Designing a minibinder against polyhydroxyalkanoic acid synthase

The target is polyhydroxyalkanoic acid synthase from Pseudomonadota.

Target sequence: MSKPLVVSIPHSLGREEAIRRLKNGLSGARTQYSQYLTVNEETWDENQLAFRVTALKQAVSGTIDVAEDHVRLEVVLPWLLAKLADGAQTLIRDKGRLMLEKK

Starting binder sequence: DSAEEIIEAFARFFGGNSRLAREFASELRRRAKELKEKDGLSEKEAKEAEARVTLIFGIFLQLLDD

This is the structural model for those sequences.
């Protein structure tokens, strides 16, 4: 039984800059990790990215909502992966906030 | 072992570019070890789970870094 992992990362970049960073980064990740990562779907609807990827033969889907002052990631993970990621959720939030606060 | 290769490749990539991503990978490894000890996962299962989560969230954190 899968439950979405939700991480909200605050930032002060503004919506447009945050979206630009995500699009550029995803394009680079698609190329750089092509041996391990396939991007099956990347659909932008204004400020939301809906994605579906296969990472190490594991299907992963979710959304990234980009707001003016935060980014909200929702990822659907199998129970085992969600349990592991949930234990690291605070670290993901804290490190993501520090990265977004950089220019 | 392809799980180990991917963890090593990810660590090598982030080791030169982002201290924060390296810290994430290290903490995730520690938590995967706890999961193995407490939930009875095999060594291989724990490493595969670690590699998958590392790849998924390591990429996400990299997107934010740049």
């Amino acid at each position: 039984m899968s439950k979405p992992l939700v991480v909200s990362i605050p930032h002060s970049l503004g919506r447009e800059e945050a979206i630009r960073r995500l699009k550029n980064g995803l394009s680079g990740a698609r190329t750089q990790y092509s041996q391990y990562l396939t991007v099956n779907e990347e659909t932008w609807d204004e400020n939301q990215l809906a994605f579906r990827v296969t990472a190490l033969k594991q299907a992963v889907s979710g959304t990234i909502d980009v707001a003016e002052d935060h980014v909200r990631l929702e990822v659907v993970l199998p129970w085992l992966l969600a349990k592991l990621a949930d234990g690291a959720q605070t670290l993901i939030r804290d490190k993501g906030r520090l990265m977004l606060e950089k220019k | 072992d392809s799980a180990e290769e991917i963890i090593e490749a990810f660590a090598r990539f982030f080791g030169g570019n982002s201290r924060l991503a390296r810290e994430f990978a290290s903490e995730l490894r520690r938590r995967a070890k706890e999961l193995k000890e407490k939930d009875g996962l095999s060594e291989k299962e724990a490493k595969e789970a670690e590699a998958r989560v590392t790849l998924i969230f390591g990429i996400f954190l990299q997107l934010l870094d740049d």

All structures and binding outcomes here are computed predictions, with no affinity measurements behind them.

1. The first trial makes the mutations F24P and A49V in the starting binder, our initial baseline. F24, in helix 2, packs against target L91 and I92, while A49, in helix 3, rests on target L80. The result is a predicted loss, with no reliable bound arrangement. Proline removes an aromatic contact and lacks the backbone NH a helix needs, which could explain the loss, though valine may contribute.

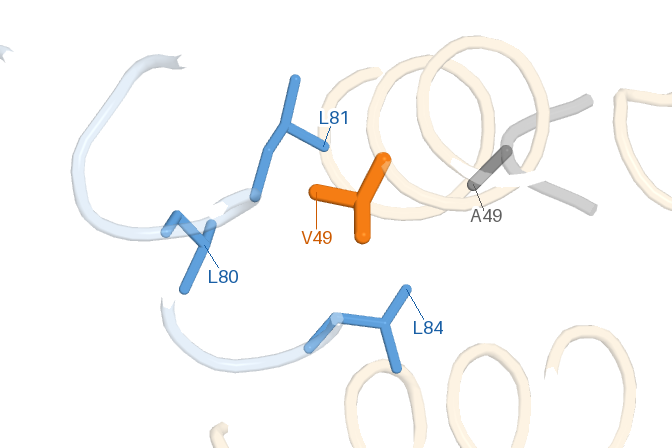
Binder mutation A49V beside target L80, L81 and L84, with the old side chain gray, the new one orange and target residues blue. These views use one predicted model apiece and draw its polar contacts as dashes; a bond that most other predictions lack is treated as absent in the text.

2. Next come A9M in helix 1 and E48R and T54K in helix 3. None of the original residues contacts the target consistently. The trio is predicted to boost binding and becomes the baseline. M9 lies against target Y33 and Y36, R48 grazes target L56, and K54 makes no lasting contact. Methionine's flexible, nonpolar chain suits aromatic rings, making it a plausible contributor, but its effect is not isolated.

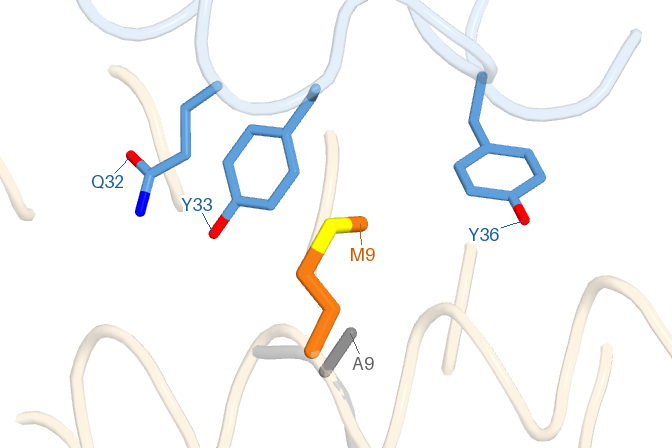
Binder mutation A9M with target Q32, Y33 and Y36.

3. This trial combines E27G, R48V and A49Y. The existing contacts are all light: E27 with target G87 and A88, R48 with target L56, and A49 with target L80, L81 and L84. A large loss is predicted, and the placement of the binder becomes uncertain. Glycine may loosen helix 2, and tyrosine may not fit where alanine sits among the leucines. A light contact need not mean spare room.

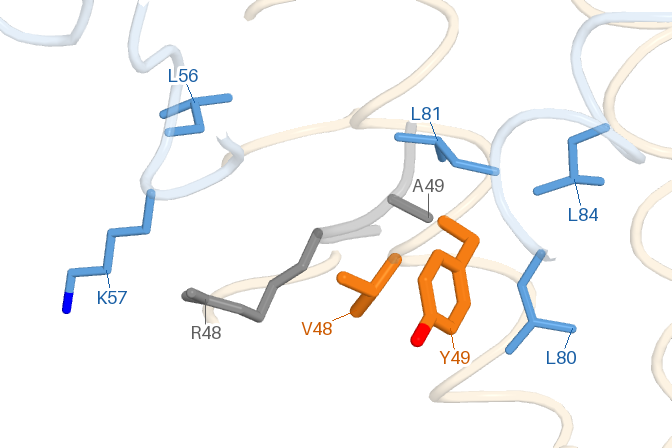
Binder mutations A49Y and R48V near target L56, K57, L80, L81 and L84.

4. Now consider E23Y, G58Y and L63Q. E23 touches target L91 and forms a salt bridge with target K95, G58 has no steady partner, and L63 packs against target R21 and L22. This variant is expected to be a much weaker binder, and it has no dependable docked position. Possible causes include the missing charge pair, a bulky ring where there was no side chain, and a polar amide replacing leucine.

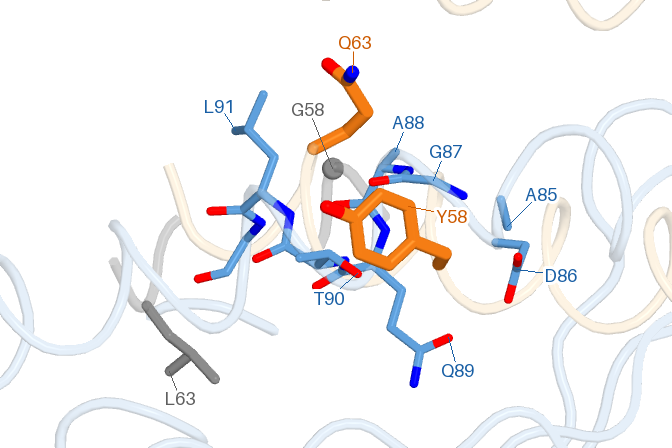
Binder mutations L63Q and G58Y, overlaid on the baseline pose, with target residues A85 through I92.

5. The mutations here are F14P, R31W and L41Y. F14 contacts target Y33, R31 lies along target L84 and G87, and L41, in the loop before helix 3, meets target L80. Together they are predicted to diminish binding sharply, leaving no trustworthy model of the complex. Proline could distort helix 1, and either new aromatic residue could crowd the target surface.

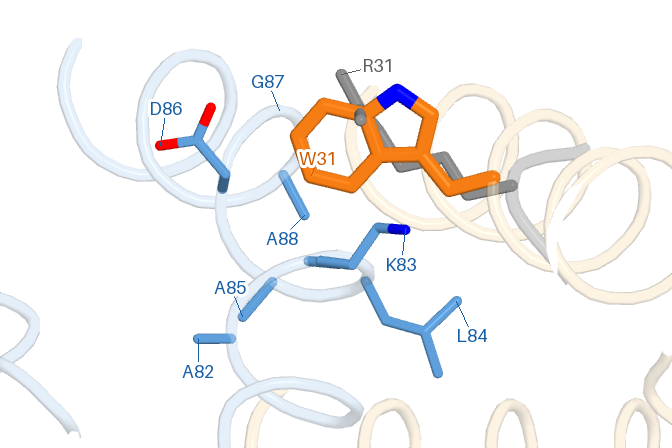
Binder mutation R31W, overlaid on the baseline pose, with target residues A82 through G87 and A88.

6. We turn to A3Y, D39Q and V53F. A3 brushes target L56, D39 forms a salt bridge with target K83, and V53 sits against target L81 and L84. The outcome is a predicted loss. Y3 packs on target L56, Q39 on target W79, and F53 on target L84 and A85, while binder S2, F13 and F24 each give up a contact. The larger side chains may shift the binder, so that new packing comes at the expense of old.

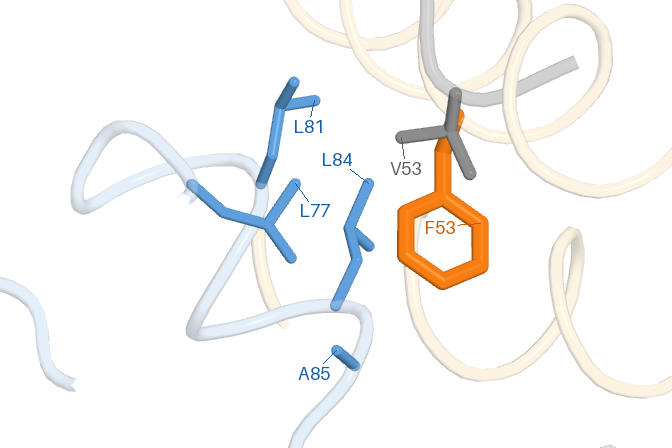
Binder mutation V53F among target L77, L81, L84 and A85.

7. This trial pairs L20F with R48Y. L20, in helix 2, contacts target L91 and K95, and R48 only skims target L56. The pair gives a large predicted gain and is carried forward. F20 keeps the same partners, Y48 settles onto target L56, and binder F14 now reaches target K95 and M99. The salt bridges from binder E23 and D39 disappear. Broad rings covering leucines and the hydrocarbon part of a lysine probably outweigh those charge pairs, though the credit cannot be divided between the mutations.

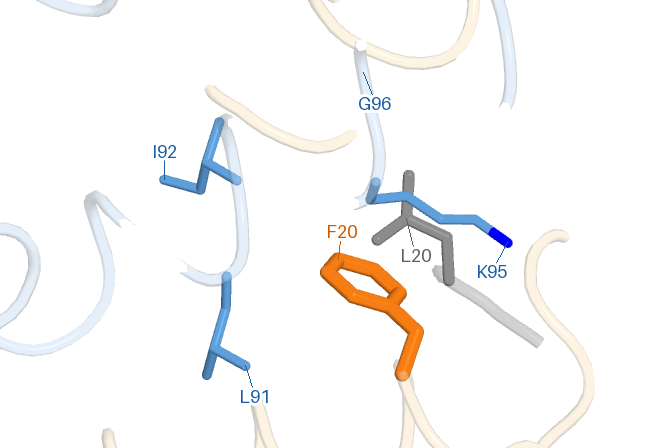
Binder mutation L20F with target L91, I92, K95 and G96.

8. At the binder's C-terminal end we try L61S and D65F. L61 packs against target I92, K95 and M99, and D65 also touches target M99. The variant is expected to be a far weaker binder, with no convincing bound geometry. Serine is probably too small and polar to fill the leucine's place, and phenylalanine removes a negative charge near target K102.

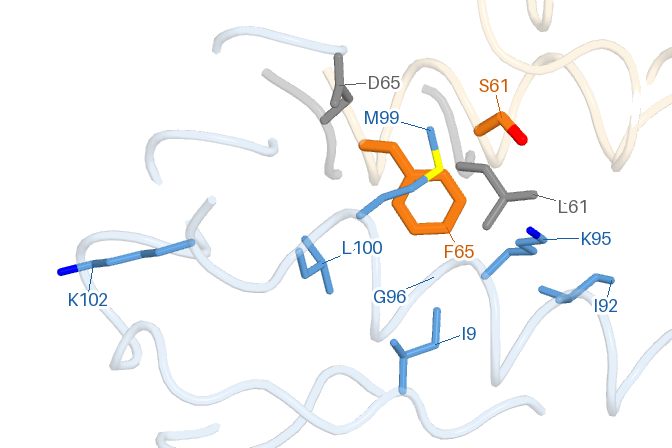
Binder mutations D65F and L61S near target I92, K95, M99, L100 and K102.

9. The next set is M9L, F20L and F60P. M9 spans target Y33 and Y36, F20 covers target L91 and K95, and F60 packs against I9, I64 and L73 on the target's strands. These mutations are predicted to diminish binding greatly. L9 retains only target Y33, L20 retains only target K95, and P60 hardly reaches target I9 and L73. Nonpolar coverage shrinks at every mutated site, and proline probably disturbs helix 3 as well.

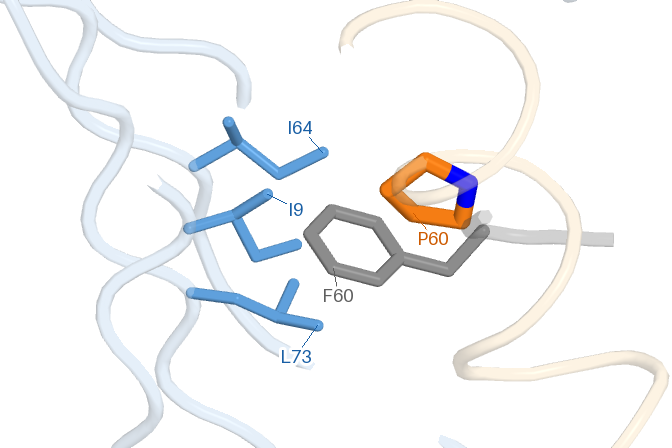
Binder mutation F60P facing target I9, I64 and L73.

10. Two helix 3 residues change in A49P and L63M. A49 touches target L80, while L63 lies against target L22, G25 and L26. Here the predicted loss is large, and no binding mode can be assigned with confidence. Proline within the helix is the likelier cause. Methionine is a mild substitute for leucine, and this pairing says little about its own effect.

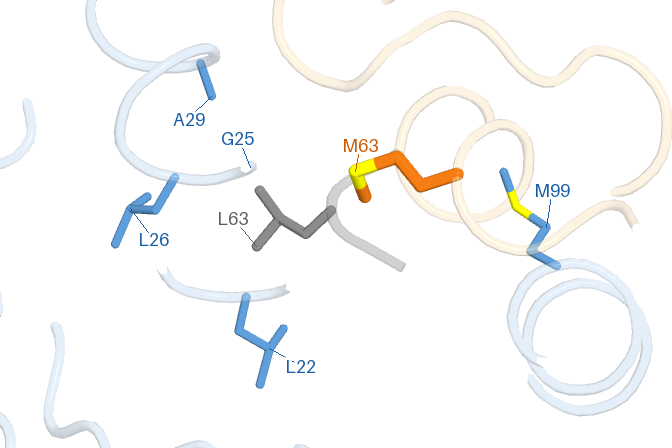
Binder mutation L63M, overlaid on the baseline pose, with target L22, G25, L26, A29 and M99.

11. Now L41D accompanies V53W. L41 contacts target L80, and V53 contacts target L81 and L84. We obtain a large predicted loss and no reliable docking. Aspartate would put a charge against a leucine, and tryptophan may overfill the space that valine occupies. Crowding at position 53 would also fit the phenylalanine result in trial 6, although neither ring is tested alone.

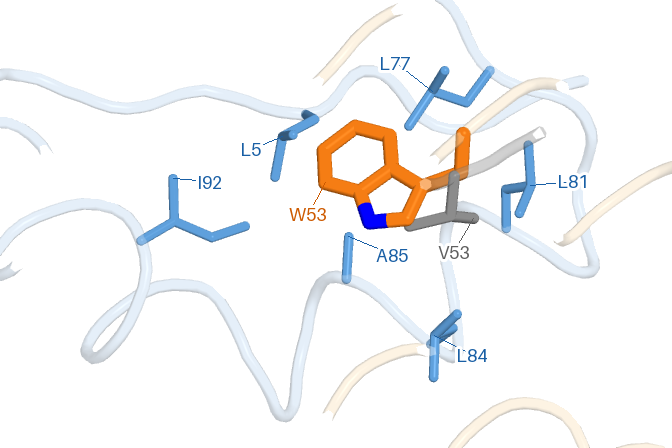
Binder mutation V53W with target L5, L77, L81, L84, A85 and I92.

12. This trial introduces Y48D and D66Y. Y48 rests on target L56, and the terminal D66 lightly touches target R20 and R21. The combination is expected to be a weaker binder. D48 has no consistent partner, whereas Y66 packs along target N24, G25 and G28 and hydrogen bonds to target Q32. Meanwhile, binder S2, E5 and I6 all lose target Y36. The new terminal contacts apparently fail to repay what is lost around target L56 and Y36.

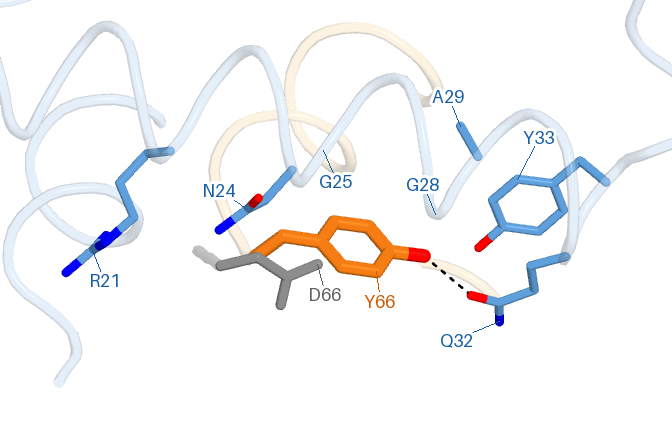
Binder mutation D66Y near target R21, N24, G25, G28 and Q32.

13. Returning to helix 3, we make L55E and F60Y. L55 packs against target Y36, A55 and L56, and F60 against target I9, I64 and L73. The pair is predicted to diminish binding severely, and the bound position is left in doubt. Both mutations bring polar groups into largely nonpolar surroundings. Burying a carboxylate or even a hydroxyl costs hydrogen bonds to water, which these neighbors probably cannot replace.

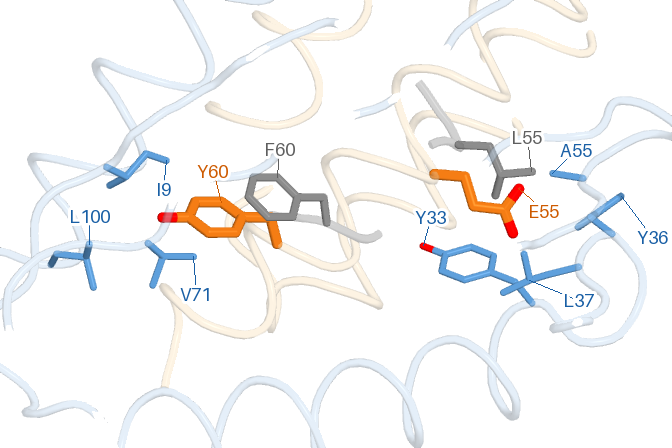
Binder mutations F60Y and L55E with target I9, Y33, Y36, L37 and A55.

14. Both ends of the binder change with S2G and D66E. S2 touches target Y36, and D66 grazes target R20 and R21. The net effect is a predicted loss. G2 only brushes target Y36 and L56. E66 forms salt bridges with both target arginines but also approaches the like charge of target E17. That repulsion, or the thinner packing at position 2, may outweigh the salt bridges.

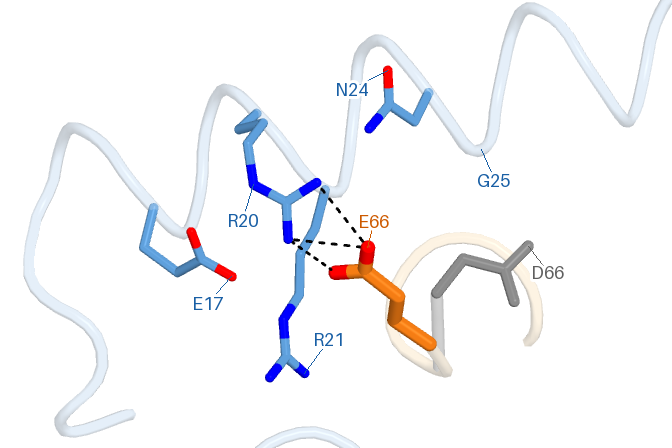
Binder mutation D66E with target E17, R20, R21, N24 and G25.

15. Here we test L41V and D66N. L41 lies against target L80, and D66 has its light contact with target R20 and R21. This design is expected to be a stronger binder and becomes the baseline. V41 keeps target L80, binder L35 and D39 gain target W79, and N66 packs against target R21 and G25. Compact, nonpolar valine may let helix 2 settle closer, where the earlier tyrosine and aspartate might not. The small, neutral asparagine could also be responsible.

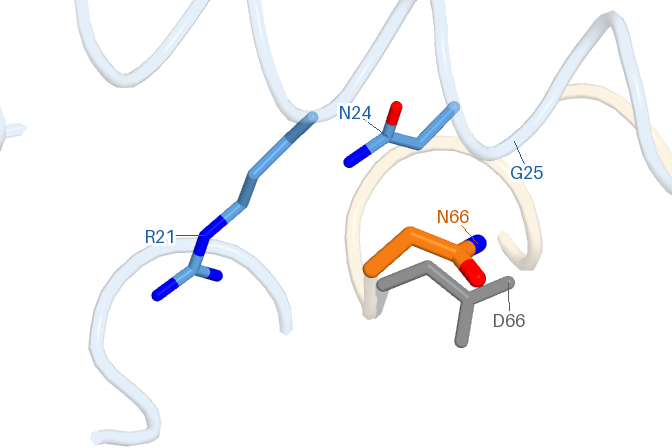
Binder mutation D66N beside target R21, N24 and G25.

16. The next pair is F20M and L64F. F20 contacts target L91 and K95. L64 packs against target G96 and L100, and its backbone hydrogen bonds to target R21. A large loss is predicted. M20 trades target L91 for L98, while F64 keeps the hydrogen bond and target L100 but exchanges target G96 for L22 and V71. As in trial 9, removing the ring at position 20 coincides with binder F14 losing target M99, suggesting that the phenylalanines work together. Extra bulk at position 64 may also matter.

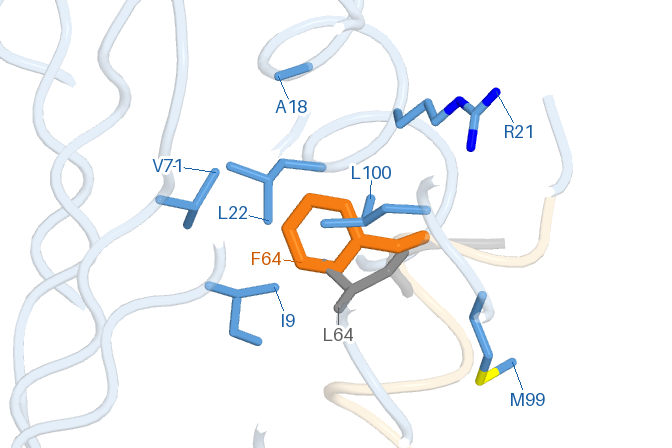
Binder mutation L64F among target R21, L22, V71, M99 and L100.

17. This trial brings together E5R, N17Q and A49G. E5 hydrogen bonds to target Y36, the loop residue N17 has no regular partner, and A49 touches target L80. Predicted binding is essentially unchanged, so the baseline stays. R5 merely grazes target Y36, Q17 remains unengaged, and G49 lightly touches target L81 and L84. The E5 hydrogen bond seems dispensable, unless other changes offset its loss, and position 49 appears to accept shrinking more readily than growth.

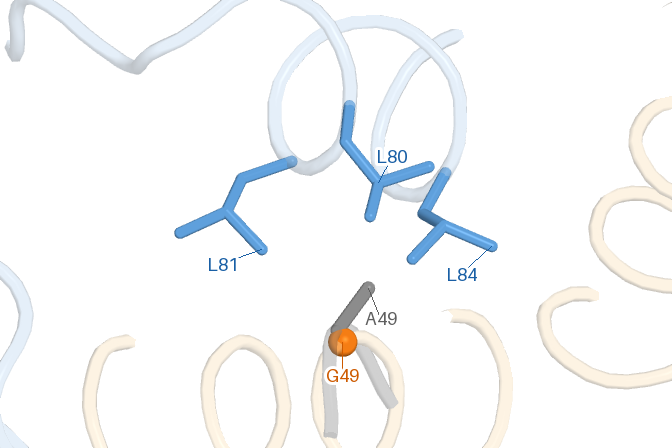
Binder mutation A49G with target L80, L81 and L84.

The best design is that of trial 15. Relative to the start, it carries A9M, L20F, L41V, E48Y, T54K and D66N. It has a confidently modelled interface and is expected to be a much stronger binder.

Final binder sequence: DSAEEIIEMFARFFGGNSRFAREFASELRRRAKELKEKDGVSEKEAKYAEARVKLIFGIFLQLLDN

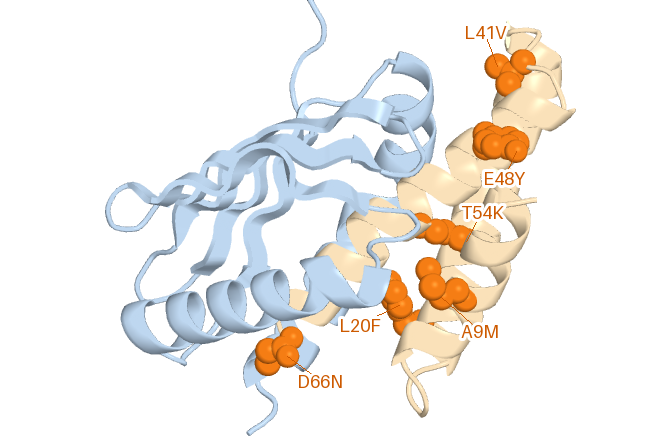
The final complex, with the target pale blue, the binder pale orange and side chains that differ from the start shown as orange spheres.

For this target, the predictions favor a broad, closely fitted nonpolar surface centered on binder helix 3. F57, never mutated here, reaches target L5, L73, V75, L77, A85 and I92, and F60 covers target I9, I64 and L73. Binder L55, I56, I59, L61, L63 and L64 extend this surface with aliphatic side chains, while R52 hydrogen bonds to the backbone of target L56.

Around that center, the favored binder has methionine at position 9 against target Y33 and Y36, phenylalanine at 20 against target L91 and K95, and tyrosine at 48 against target L56. Near target L80, L81 and L84, compact residues do best in the models: valine at binder positions 41 and 53, and alanine or glycine at 49. Asparagine is the preferred residue among those tried at the binder's terminus.

The predictions argue against prolines in the helices, bulky rings at binder positions 41, 49 and 53, and polar groups in place of L55, F60, L61 or L63. They also give little reason to pursue peripheral salt bridges at the cost of packing. Because every trial changes several residues at once, these preferences for individual positions remain inferences.